Designing an antibody against a MerR family regulator

The starting design was an antibody Fv, a paired heavy-chain and light-chain variable domain, set against a MerR family transcriptional regulator from Scytonemataceae. Every structure and outcome here was computed, and none was measured in an assay.

Target sequence: MGKFMWKVAEFGELVGVSCSTLRRWEREKKLIPERTLGNQRIYTEEHLGIARNLKGGKVPSRVIKGRLKTLRL

Starting design: VH: EVQLVESGGGLVQPGGSLRLSCAASGFTLSSYLIHWVRQAPGKGLEWVAYIWTKNGFISYADSVKGRFTISADTSKNTAYLQMNSLRAEDTAVYYCARDKDNSGKYNEMAYWGQGTLVTVSS VL: DIQMTQSPSSLSASVGDRVTITCRASQSVLKGLAWYQQKPGKAPKLLIYSASSLQSGVPSRFSGSRSGTDFTLTISSLQPEDFATYYCQQAVVSPYTFGQGTKVEIK

Residues are numbered sequentially along each chain, not by an antibody scheme. The heavy chain sat on a loop near the target's N-terminus. Heavy-chain Leu33 and Trp52 lay against target Lys3 and Phe4, with heavy-chain Tyr50 and Phe57 also touching Phe4. CDR-H3 surrounded Lys3 with a salt bridge from Asp99 and hydrogen bonds from Asn107 and the backbones of Asp101 and Tyr106, while its Lys105 paired with target Glu10.

The light chain covered a neighboring helix. Light-chain Ser28, Leu30 and Arg66 gathered around target Glu13, and light-chain Val92 and Val93 met a hydrophobic patch of target Trp6, Leu14 and Leu48. Each mutant was made from, and compared with, the best design so far, called the template.

1. The mutant with heavy-chain Asn55Gln, Phe57Asn, Ile58Leu and Tyr106Arg, modelled with the target, was seemingly a weaker binder than the template. Phe57 had rested on target Phe4 and the Tyr106 backbone had bonded to target Lys3, while the other two positions made little or no contact. Losing the aromatic rings may have mattered, but the mutant could not be placed reliably, and no single substitution could be blamed.

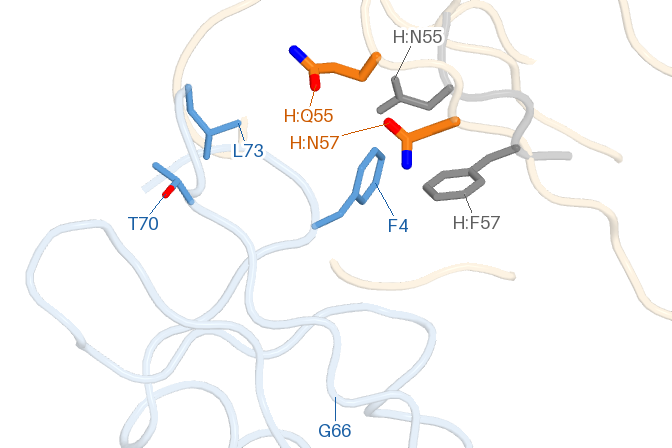
Heavy-chain Phe57Asn and Asn55Gln, with old side chains in gray, new ones in orange, and target Phe4, Gly66, Thr70 and Leu73 in blue. Only one of the repeated predictions is pictured each time, with dashes for its possible hydrogen bonds; some don't hold up in repeat predictions, and the text doesn't count them.

2. Light-chain Ser28Lys took predicted binding down from the template. The CDR-L1 serine had both touched and hydrogen-bonded to target Glu13. Lysine kept the touch but formed neither a hydrogen bond nor a salt bridge. Putting opposite charges side by side did not guarantee that they would pair.

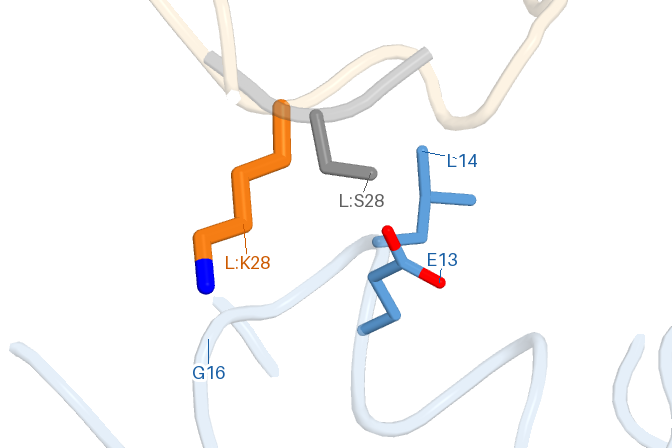
Light-chain Ser28Lys beside target Glu13, Leu14 and Gly16.

3. The heavy-chain Trp52Asn mutant fell far short of the template in predicted binding. The broad tryptophan ring in CDR-H2 had covered both target Lys3 and Phe4. A small, polar asparagine probably could not replace that surface, although there was no dependable model of the complex to confirm it.

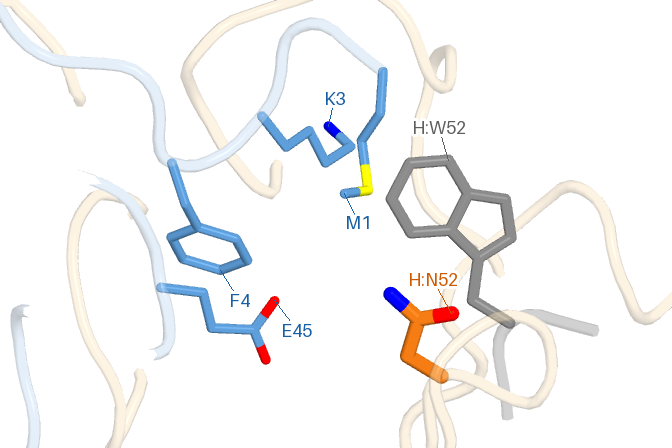
Heavy-chain Trp52Asn with target Met1, Lys3, Phe4 and Glu45.

4. Combining heavy-chain Leu33Ala, Trp52Phe and Tyr106Gln with light-chain Gln27Leu gave what was modelled as a much weaker binder. Its position on the target was uncertain. Two side chains that had pressed on target Lys3 and Phe4, heavy-chain Leu33 and Trp52, shrank together. That was a plausible cause, though the other substitutions may have contributed.

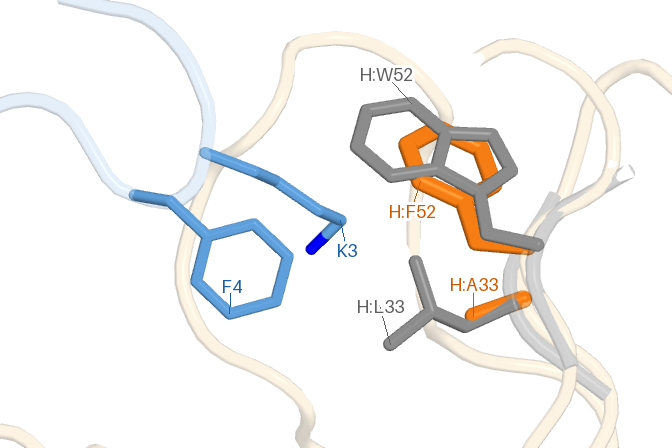
Heavy-chain Trp52Phe and Leu33Ala near target Lys3 and Phe4, with the mutant laid onto the template's pose.

5. With light-chain Leu30Tyr, predicted binding dropped sharply against the template. Leucine had nestled against Glu10 and Glu13 on the target helix. The longer, more rigid tyrosine may not have fitted there, but no trustworthy placement emerged to show its contacts.

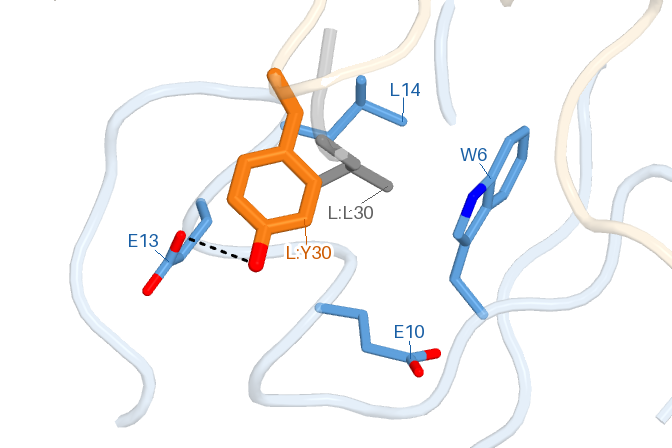
Light-chain Leu30Tyr with target Trp6, Glu10, Glu13 and Leu14.

6. The mutant carrying heavy-chain Gly56Tyr, Phe57Trp and Tyr106Thr plus light-chain Leu30Val was predicted to underperform the template by a wide margin. It added bulk to CDR-H2, where Phe57 had met target Phe4, removed a CDR-H3 ring and shortened the side chain against target Glu10 and Glu13. With four substitutions and no reliable structure, these effects could not be separated.

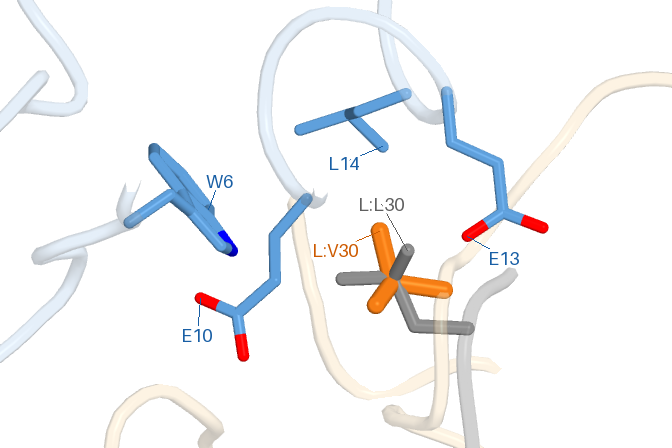
Light-chain Leu30Val beside target Trp6, Glu10, Glu13 and Leu14.

7. The heavy-chain Phe57Arg mutant, modelled in the complex, appeared to be a stronger binder and became the template. Arginine preserved the contact with target Phe4 and added a salt bridge to target Glu45. Its long hydrocarbon stem and charged tip likely suited a spot where an aromatic ring and an acid were both in reach.

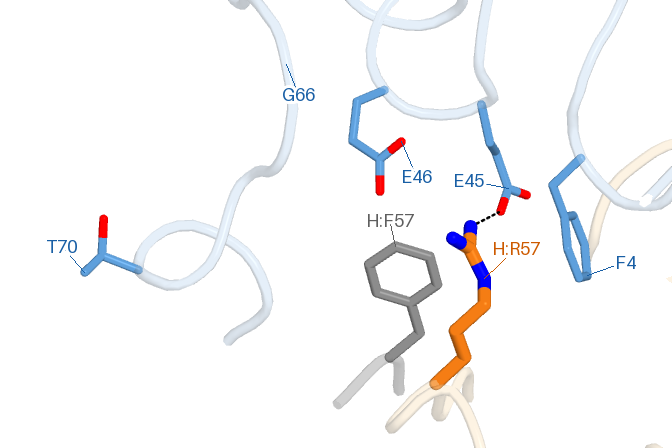
Heavy-chain Phe57Arg with target Phe4, Glu45 and Glu46.

8. Light-chain Ser28Gly left predicted binding flat, and the template kept its serine. Glycine gave up the hydrogen bond to target Glu13 and only grazed the helix, and heavy-chain Tyr50 left target Phe4. New contacts may have compensated: the light-chain Leu30 backbone bonded to target Glu13, light-chain Gln27 bonded to the target Leu14 backbone, and heavy-chain Asp101 formed a salt bridge with target Lys3. Losing the serine's bond was therefore probably not the whole reason for lysine's poorer showing here.

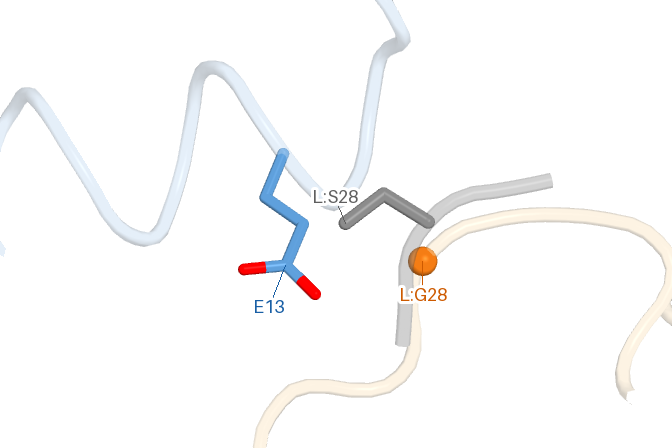
Light-chain Ser28Gly next to target Glu13.

9. The heavy-chain Ser103Asn mutant roughly matched the template in computed binding and was not carried forward. Both side chains merely brushed target Met1, Gly2 and Lys3, so this CDR-H3 swap between small polar residues apparently had little to gain or lose.

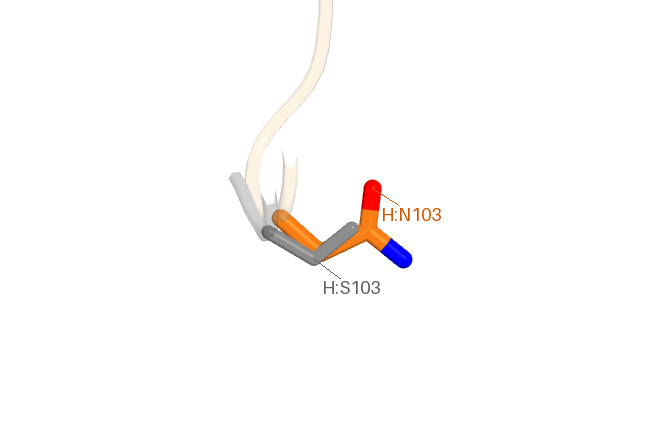
Heavy-chain Ser103Asn, with no target residue close enough to draw.

10. Modelled with the target, the heavy-chain Leu33Trp mutant looked like a weaker binder. The CDR-H1 tryptophan still touched target Lys3 and Phe4, and new contacts appeared elsewhere, including a hydrogen bond from heavy-chain Lys105 to the target Met5 backbone. However, heavy-chain Trp52 lost both Lys3 and Phe4, and heavy-chain Tyr50 lost Phe4. The new ring seemed to have displaced a more useful tryptophan.

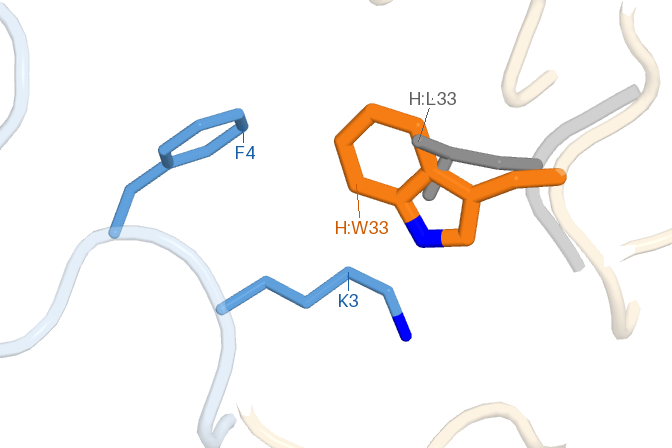
Heavy-chain Leu33Trp with target Lys3 and Phe4.

11. Heavy-chain Leu33Met, Asn55Lys and Lys105His, together with light-chain Val93Leu, moved predicted binding up, and all four entered the template. His105 traded the salt bridge with target Glu10 for a hydrogen bond, leaned on target Met1 and bonded to the target Gly2 backbone. Met33 and Leu93 kept their predecessors' partners, and Lys55 made no lasting contact. Elsewhere, light-chain Gln27 gained a bond to the target Leu14 backbone, while heavy-chain Tyr50 lost target Phe4. The histidine changed its contacts most, but it was never tried alone, so the credit belonged to the group.

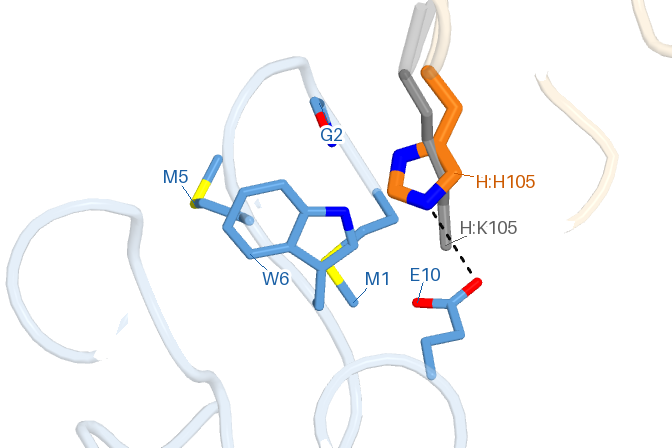
Heavy-chain Lys105His among target Met1, Gly2, Met5, Trp6 and Glu10.

12. The mutant with heavy-chain Arg57Met and Asn107Lys and light-chain Leu93Phe and Tyr96Arg trailed far behind the template in predicted binding. The antibody shifted on the target. Light-chain Arg96 took over the salt bridge to target Glu45, and Phe93 left target Trp6 to lie against Leu14, Leu48 and Arg52. Target Lys3 lost its hydrogen bond from heavy-chain position 107, its salt bridge to Asp99 and its packing with Met33 and Trp52. The new contacts apparently could not make up for dismantling that site.

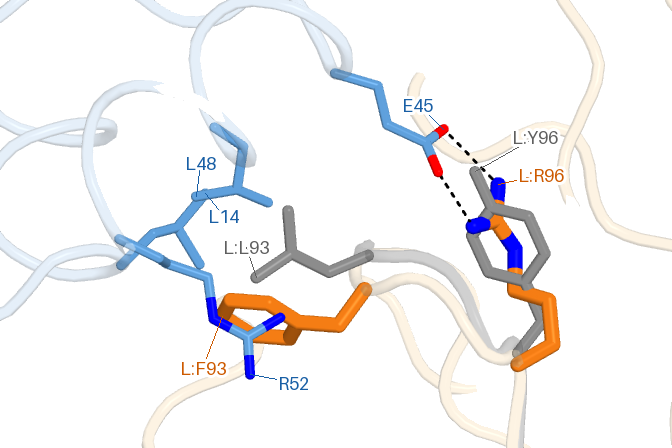
Light-chain Leu93Phe and Tyr96Arg with target Leu14, Glu45, Leu48 and Arg52, the old binder laid onto the new pose.

13. The heavy-chain Asp101Asn mutant was, as modelled, a weaker binder than the template. The backbone hydrogen bond to target Lys3 survived, so the contacts did not explain the decline. One possibility was that a negative charge near the lysine had helped even without a steady salt bridge.

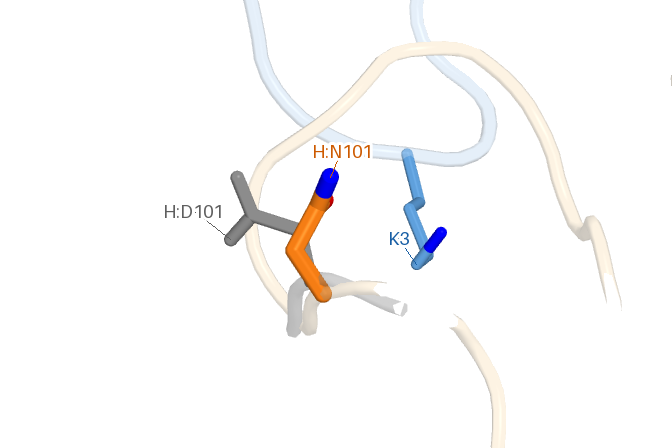
Heavy-chain Asp101Asn beside target Lys3.

14. Heavy-chain Met33Leu and His105Leu with light-chain Leu30Arg and Leu93Tyr sent predicted binding far below the template's. No convincing arrangement of the complex was found. Leucine could not make the histidine's side-chain hydrogen bonds, and both light-chain substitutions put larger, more polar groups where leucines had lain against the target. Any of these might have been costly.

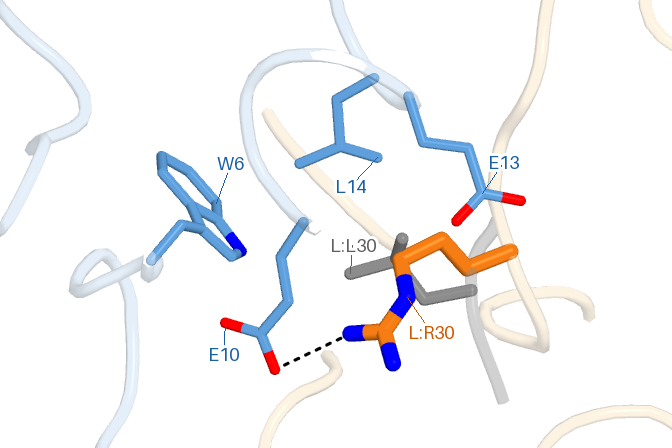
Light-chain Leu30Arg with target Trp6, Glu10, Glu13 and Leu14.

15. The light-chain Val92Tyr mutant greatly underperformed the template in computed binding. The compact CDR-L3 valine had sat against target Leu14. Tyrosine was perhaps too large for that space, though the model was too uncertain to show where the ring went.

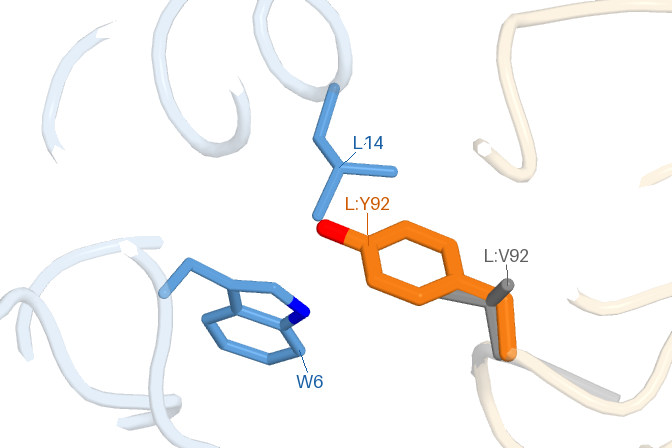
Light-chain Val92Tyr near target Trp6 and Leu14, with the mutant laid onto the template's pose.

16. The heavy-chain Asn107Tyr mutant, modelled on the target, seemed a much weaker binder. Tyrosine lay against target Lys3 and Phe4 and bonded to the Phe4 backbone, but the asparagine's hydrogen bond to Lys3 was gone. A small, well-placed polar partner for the lysine appeared to be worth more than extra contact surface.

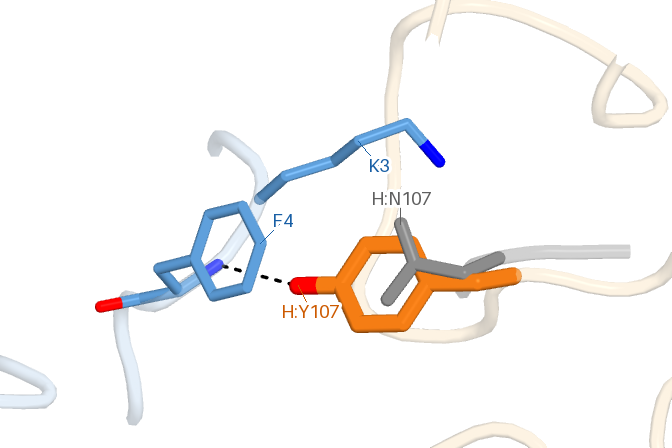
Heavy-chain Asn107Tyr with target Lys3 and Phe4.

17. Heavy-chain Asn102Pro raised predicted binding above the template's and was kept. Neither residue did more than skim target Lys3, so direct contacts offered no explanation. Proline restricts the backbone, and it may have steadied CDR-H3 in a shape suited to holding the lysine.

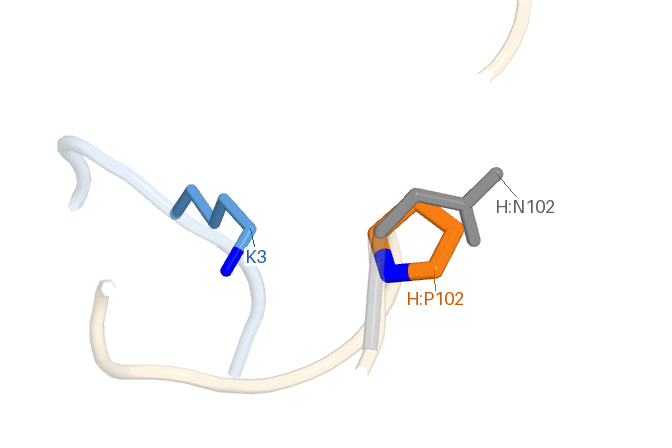
Heavy-chain Asn102Pro near target Lys3.

The best design overall carried heavy-chain Leu33Met, Asn55Lys, Phe57Arg, Asn102Pro and Lys105His, plus light-chain Val93Leu. It was predicted to bind far better than the starting design, and its interface was modelled with confidence.

Final design: VH: EVQLVESGGGLVQPGGSLRLSCAASGFTLSSYMIHWVRQAPGKGLEWVAYIWTKKGRISYADSVKGRFTISADTSKNTAYLQMNSLRAEDTAVYYCARDKDPSGHYNEMAYWGQGTLVTVSS VL: DIQMTQSPSSLSASVGDRVTITCRASQSVLKGLAWYQQKPGKAPKLLIYSASSLQSGVPSRFSGSRSGTDFTLTISSLQPEDFATYYCQQAVLSPYTFGQGTKVEIK

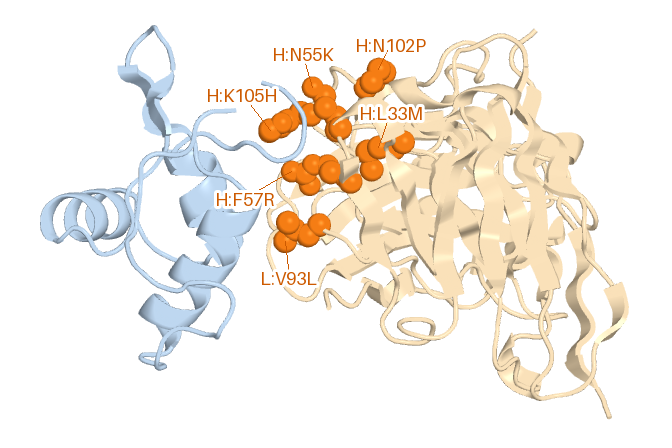
The whole final complex, with the target in pale blue, the binder in pale orange and the side chains that differ from the start as orange spheres.

Above all, the predictions favored a binder that enclosed target Lys3 and Phe4. On the heavy chain, that meant acidic residues at 99 and 101, asparagine at 107, and backbone hydrogen bonds to the lysine from 101, 104 and 106, with proline at 102 possibly supporting the loop. Tryptophan at 52 and a flexible hydrophobic residue at 33, methionine or leucine, supplied the packing. Arginine at 57 reached both target Phe4 and Glu45, while histidine at 105, favored as part of a group, linked target Met1, Gly2 and Glu10.

On the light chain, the predictions favored modest aliphatic side chains: Leu30 against the target helix, and Val92 and Leu93 on the patch of target Trp6, Leu14 and Leu48. Light-chain Arg66 and Ser28 gave target Glu13 its polar partners, though glycine served about as well at 28. The substitutions to avoid, by these predictions, were those that put large rings at heavy-chain 33 or 107 or light-chain 30 or 92, placed lysine at light-chain 28, shrank heavy-chain Trp52, or took charge or hydrogen bonds away from the site around target Lys3.